Shaping a minibinder for an Actinomadura CATRA-associated protein

The target is a CATRA-Associated Small Protein domain-containing protein from Actinomadura, or possibly one domain of it: MERWPETSVREELLDLLNEIPRWRLPDDRWDRTEQYLRALDDALAARDIAELDAAAAGVELCCARRVTRLGEPSTVPPPEPVLERVNQLIHALEPTAPETPEDPLPEPPPVPS

The starting binder has 84 residues: MSERIKRLLELFKSLFKRSLKKYKKKYKGRGDIDRFIKAMEKRAERYLEEFRYNLGEDGDDEDERAIRIFEKFIKDEIEKLKKQ

Predicted complex (target, then binder):
Amino acid sequence: MERWPETSVREELLDLLNEIPRWRLPDDRWDRTEQYLRALDDALAARDIAELDAAAAGVELCCARRVTRLGEPSTVPPPEPVLERVNQLIHALEPTAPETPEDPLPEPPPVPS
Amino acid sequence: MSERIKRLLELFKSLFKRSLKKYKKKYKGRGDIDRFIKAMEKRAERYLEEFRYNLGEDGDDEDERAIRIFEKFIKDEIEKLKKQ
């Protein structure tokens, strides 16, 4: 697989996925989150950018806490299966070329004082 | 107007604007503009669906008004994209 999706999309997905470990949600919101993460995985496999975007929107919206009616009951950190899928998705989205973009900035020339 | 609905509306507007802002950078590439618009329209449907979910179980007049406000906001934002 070539570098699909493009870099800017991948970076946005990685930013989103890296936030999930810090979320605290009720259990049914985690179920919803997991369904959207599965849709992300399916969209990646199908190379379907519109479905990828819709799934990402679903994940983003899971962190929109319901502040409208119910004081949050108990919230919990992500269950282990969710974290495992998040990590798998992060791994699939990170560069896996034999080398990273490893052109660090050249060392500045030494400045003799 | 209910403060809960007002806060929810501002939250969802903010979330949608943040999503638009991130995707504007890509649409400047021109090659993806049709795909971008279709993606944002699909996201808009998802945003409305989640907004309704967060309003709760009642469909009273304030809920309907809030939905119309959010729907108009989304349509206006997408129309701006189409004109840029």

The target site is mostly helical. It includes basic R29 and R32, acidic E12, E51 and D53, hydrophobic Y36 and L61, and a loop bearing R65, V67, T68 and R69. All structures and binding changes here are computed, not measured. Each mutant is made from the parent, the best design so far, and substitutions always refer to the binder.

Is the K22R and N54Y mutant predicted to be a stronger binder, a weaker one, or unchanged? Unchanged. Neither it nor the parent can be placed reliably on the target, so no contacts explain the result. The starting design remains the parent.

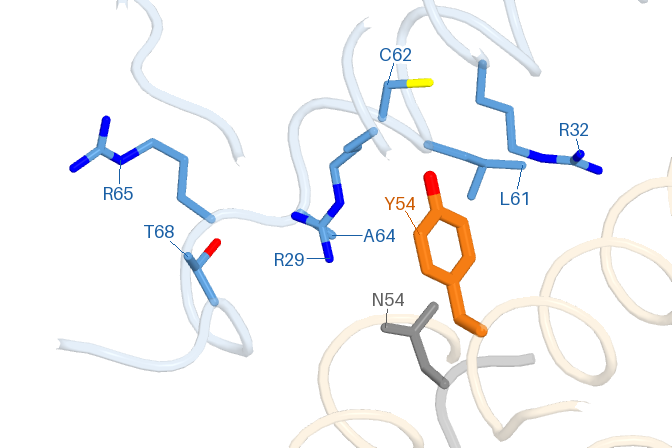
N54Y near target R29, R32 and R65, with the old side chain gray, the new one orange and target residues blue. The close-ups each come from a single predicted structure, whose polar contacts are dashed; the discussion ignores those that don't recur across predictions.

Does Y47D with E50R enhance predicted affinity? No, it diminishes it. Helix 2 loses an aromatic ring and has a charge reversed, but without a dependable pose the cause is unclear.

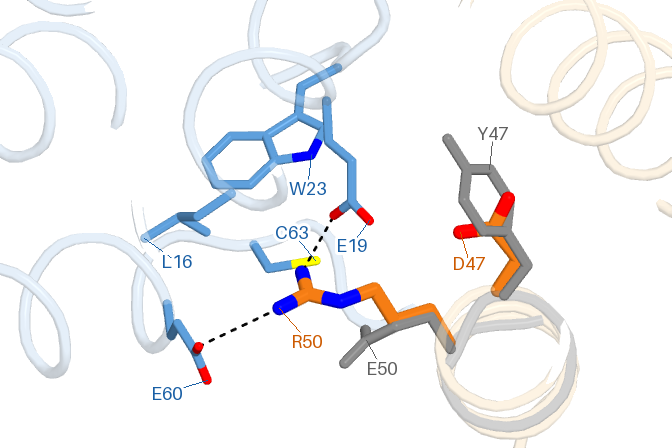
E50R and Y47D near target E19, W23 and E60, with the old binder laid onto the new pose.

Do K22Q, K26H and E50Y improve, impair or maintain binding? They are predicted to impair it. Two lysines and a glutamate give way to largely neutral side chains, and the binder's placement stays uncertain.

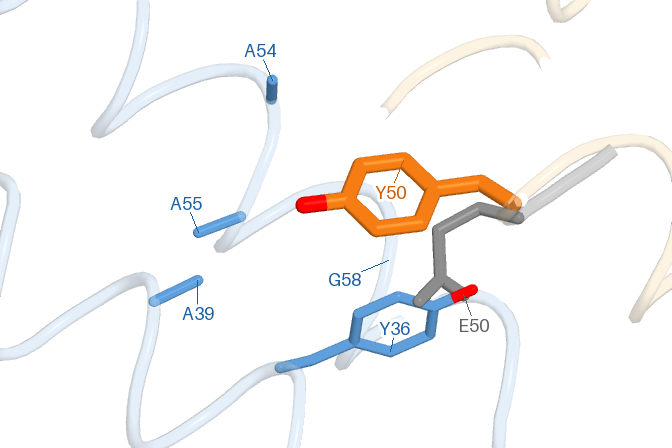
E50Y near target Y36, A54 and G58, with the old binder laid onto the new pose.

After K6R, K28P and D32Q, how well does the design bind? About as well as before, the model suggests. None of the new residues touches the target consistently, and none is kept.

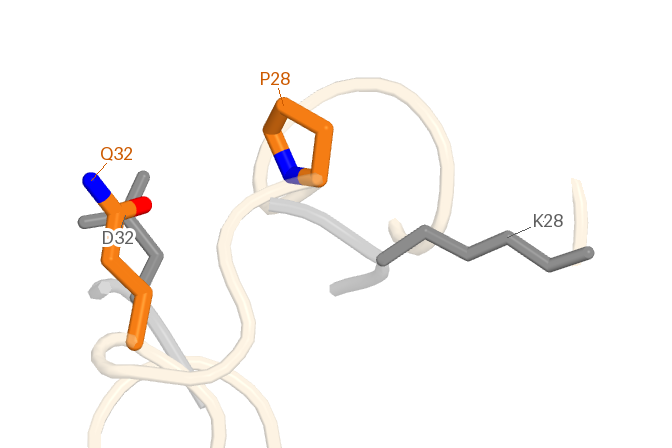
D32Q and K28P, with the old binder laid onto the new pose and no target residue close enough to draw.

Does the Y53F and N54D mutant bind more tightly than the parent? Yes, it is predicted to, and it becomes the parent. A credible pose appears: on helix 2, F53 rests against target D28, R29 and R32, while D54 forms a salt bridge with target R65. A ring lying along arginine side chains and an acid nearby plausibly suit this basic patch, though their contributions cannot be separated.

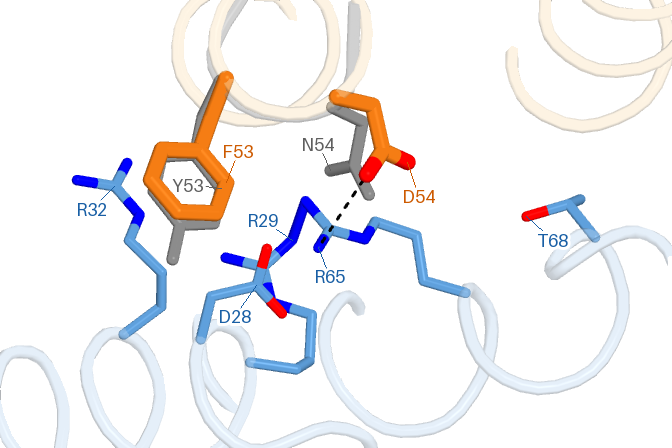
Y53F and N54D near target D28, R29, R32 and R65, with the old binder laid onto the new pose.

Which way does predicted binding move with L8Y and E50R? Downward, and the pose becomes uncertain. In the parent, L8 touches target T68, while E50 pairs with target R29, R32 and R65 and hydrogen-bonds to target Y36. An arginine among those positive charges is probably repelled.

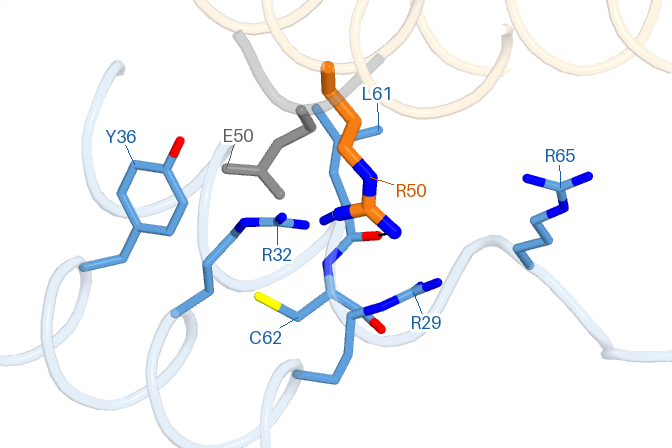
E50R near target R29, R32, Y36 and R65.

Do L15A and E50I make a stronger, weaker or unchanged binder? A weaker one in the model, with no reliable placement. Alanine shortens a side chain that touches target A64, and isoleucine cannot reproduce the salt bridges of binder E50. Either loss could matter.

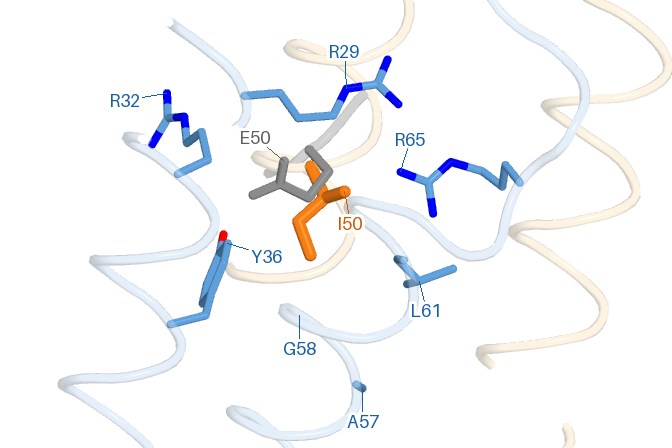
E50I near target R29, R32, Y36 and L61.

Is predicted affinity enhanced by R46W and F53D? No, it is diminished, and the pose is unresolved. Binder R46 lies against target Y36 and A54 and pairs with target E51. Tryptophan cannot supply that charge, while aspartate at 53 removes the ring beside the target's arginines.

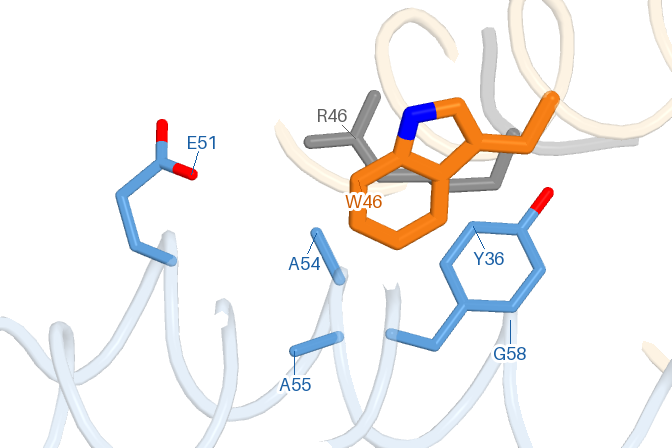
R46W near target Y36, E51 and A54.

Would Y47L with E49W improve, impair or maintain binding? It is expected to impair it greatly, leaving no trustworthy pose. Binder Y47 rests on target L61, whereas E49 has no consistent partner. Leucine may fit less well than the ring, or tryptophan may crowd the interface.

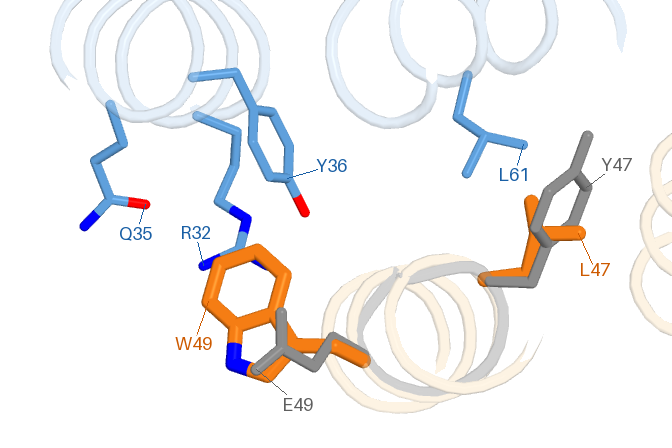
Y47L and E49W near target R32, Y36 and L61, with the mutant laid onto the parent's pose.

How well does the design bind after R4F and E50M? Far better, by prediction, and both are carried forward. On helix 1, R4 only grazes target L70, but F4 lies against target V67, T68 and R69. M50 trades the glutamate's salt bridges for packing against target R29, R32, L61 and C62. Flexible, uncharged methionine may fit where branched isoleucine does not, although accompanying substitutions confound that comparison. Elsewhere, binder E49 gains a hydrogen bond to target Y36, and binder R43 loses its salt bridge to target E60.

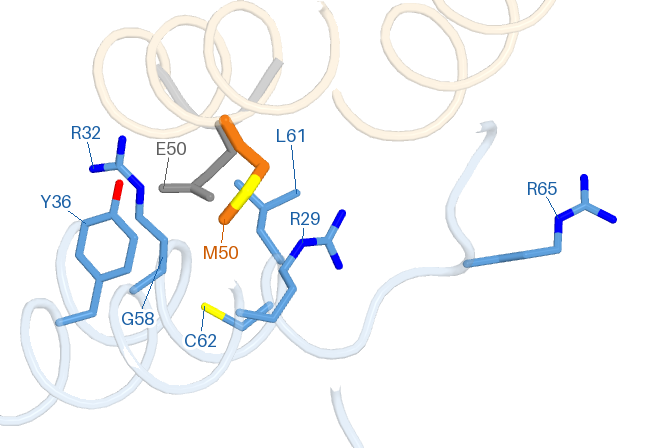
E50M near target R29, R32, L61 and C62.

Does the A39M, F53E and D54Q mutant bind more tightly? No, modelled binding is far weaker. Binder M39 reaches target D53 and binder E53 pairs with target R32, but the ring's packing disappears, as do the salt bridges from binder D54 to target R29 and R66. The new contacts apparently cannot compensate.

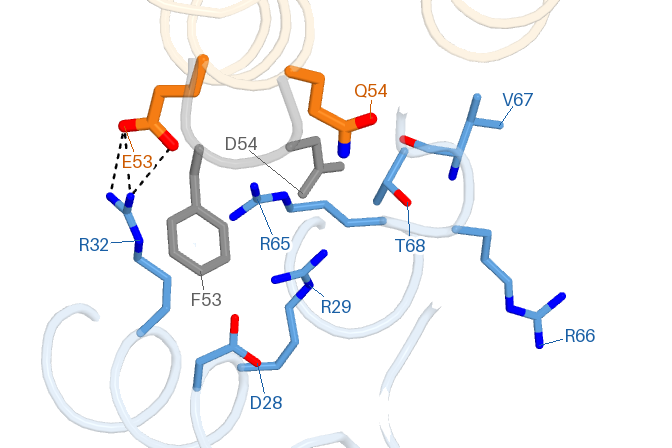
F53E and D54Q near target D28, R29, R32 and R66.

In which direction do F4E, M50I and L55F shift predicted binding? Sharply downward, with no dependable pose. They remove the ring on the target loop, put a branched side chain beside target L61, and enlarge a residue whose backbone hydrogen-bonds to target R69. Any of these could contribute.

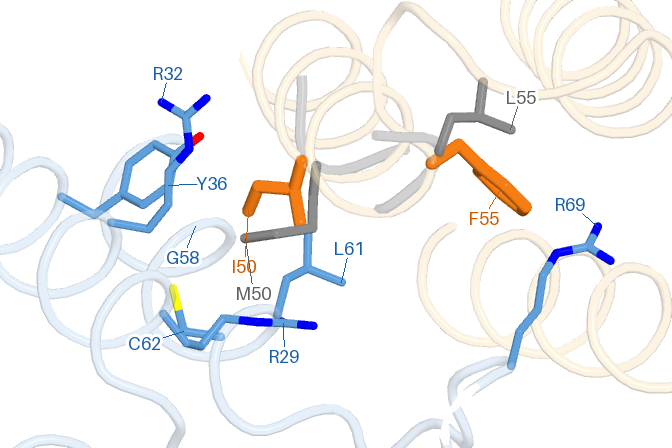
M50I and L55F near target R32, L61, C62 and R69.

Is the L15I and R46A mutant stronger, weaker or unchanged? It is computed to be weaker. Binder position 15 only brushes the target either way, while A46 gives up the salt bridge to target E51 and close packing on target Y36 and A54. That seems the likelier cause, and new salt bridges elsewhere do not offset the loss.

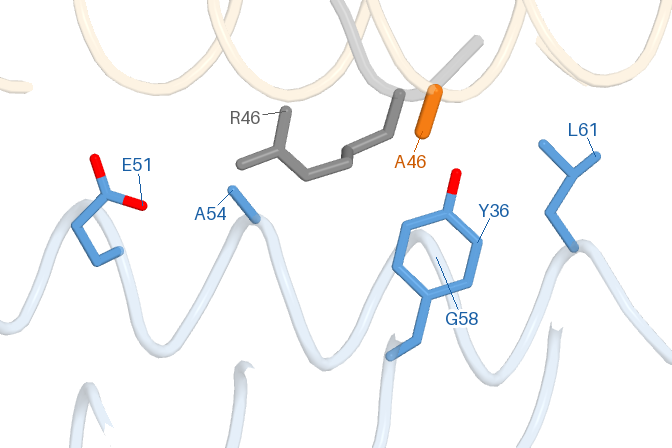
R46A near target Y36, E51 and A54.

Do K42Y and R46W enhance affinity over the parent? No, predicted affinity is greatly diminished, and placement becomes unreliable. Binder K42 and R46 both pair with target E51, so two aromatic replacements probably leave that acid without a partner.

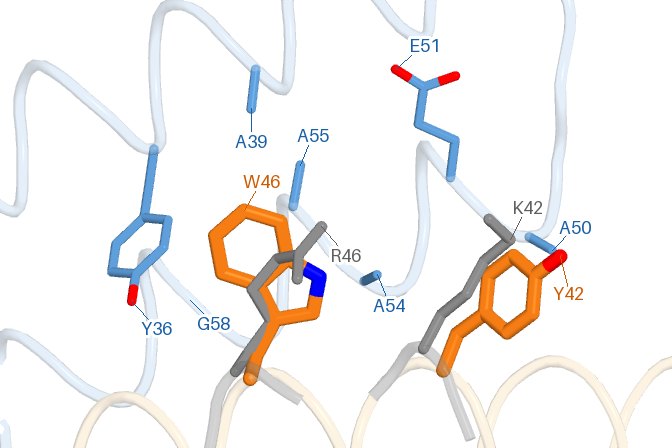
R46W and K42Y near target Y36, A50, E51 and A54.

Should Y47L and D63Q improve, impair or maintain binding? The prediction is severe impairment, without a settled pose. Binder D63, on helix 3, pairs with target R69, and glutamine removes its charge. Both Y47L mutants fare badly, suggesting that the ring on target L61 matters, though neither isolates it.

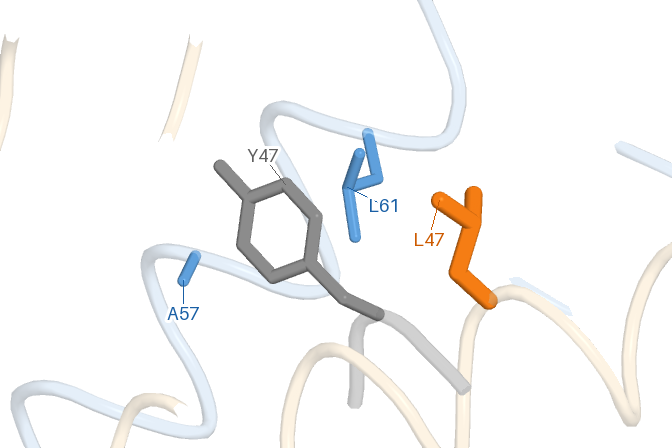
Y47L near target A57 and L61, with the mutant laid onto the parent's pose.

After Y23H and A39L, how does binding compare? It is predicted to be better, and this mutant becomes the parent. Binder H23 hydrogen-bonds to target D53, where tyrosine simply packs. Binder L39 settles against target I49 and A50, a surface alanine hardly reaches. Both the polar bond and the fuller packing may help.

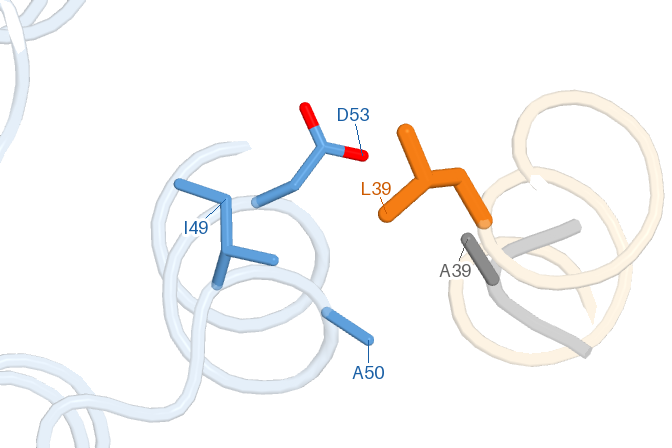
A39L near target I49, A50 and D53.

Does H23Y with R46N give tighter binding? No, computed binding is weaker. The restored tyrosine loses the hydrogen bond to target D53. Binder N46 still touches target Y36 and bonds to the backbone of target A54, but being neutral, it cannot keep the salt bridge to target E51.

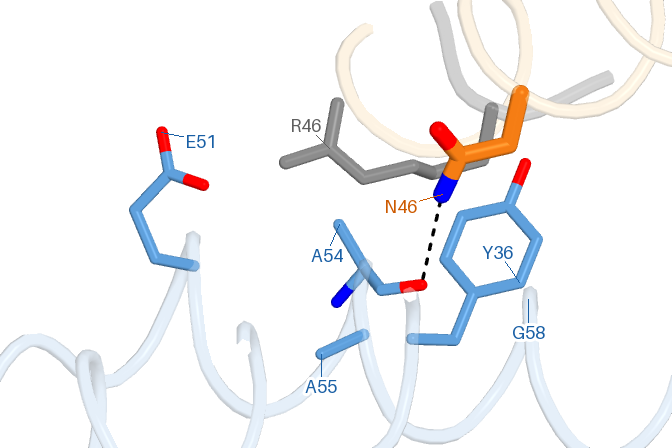
R46N near target Y36, E51 and A54.

Which way do F12Y, K26R and F36L move predicted binding? Upward, and all three are kept. Binder Y12 only grazes target L61, R26 preserves the lysine's salt bridge to target E12, and binder position 36 has no lasting target contact before or after. These contacts do not explain the gain.

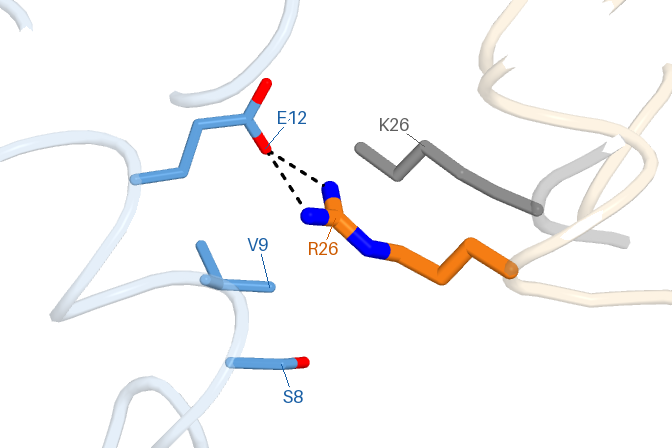
K26R near target S8, V9 and E12.

Do F4L and F53Q yield a stronger, weaker or unchanged binder? A far weaker one, the model predicts. Binder L4 keeps target V67 and R69 but loses T68, while Q53 replaces broad packing with a hydrogen bond to target R32. Flat rings may cover these surfaces better.

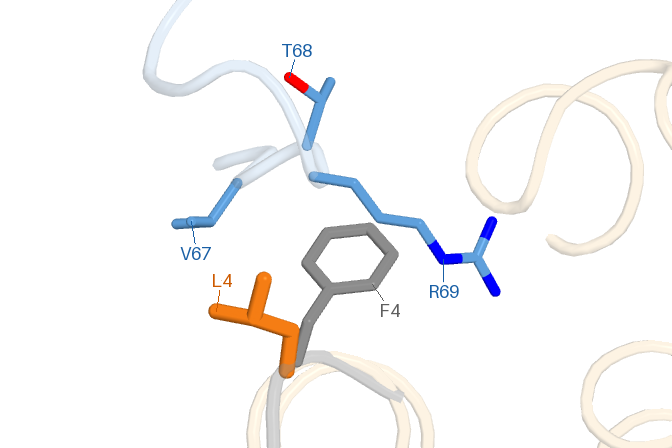
F4L near target V67, T68 and R69, with the old binder laid onto the new pose.

The best design carries R4F, F12Y, Y23H, K26R, F36L, A39L, E50M, Y53F and N54D. It has a confidently modelled interface and is predicted to bind far better than the start: MSEFIKRLLELYKSLFKRSLKKHKKRYKGRGDIDRLIKLMEKRAERYLEMFRFDLGEDGDDEDERAIRIFEKFIKDEIEKLKKQ

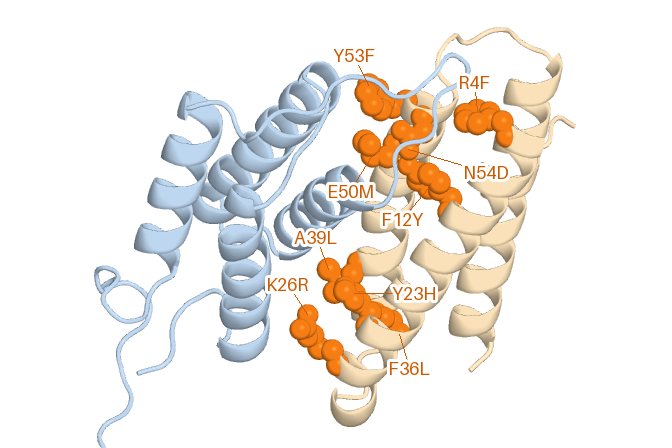
The final complex, with the target pale blue, the binder pale orange and side chains that differ from the start as orange spheres.

The predictions favor an interface built on binder helix 2, though every lesson comes from combined substitutions. At its center they favor flexible, nonpolar M50 against target R32, Y36, L61 and C62, and aromatic Y47 on target L61. The patch around target R29 suits binder F53 beside acidic D54, while target E51 suits basic K42 and R46 on the binder, with hydrophobic L39 on nearby target A50. From helix 1, they favor aromatic F4 on the target loop, hydrogen-bonding H23 at target D53, and a positive residue at 26 facing target E12.

They disfavor removing the binder's rings at 4, 47 and 53, neutralizing its charges at 42, 46 and 54, and placing arginine, tyrosine or isoleucine at 50.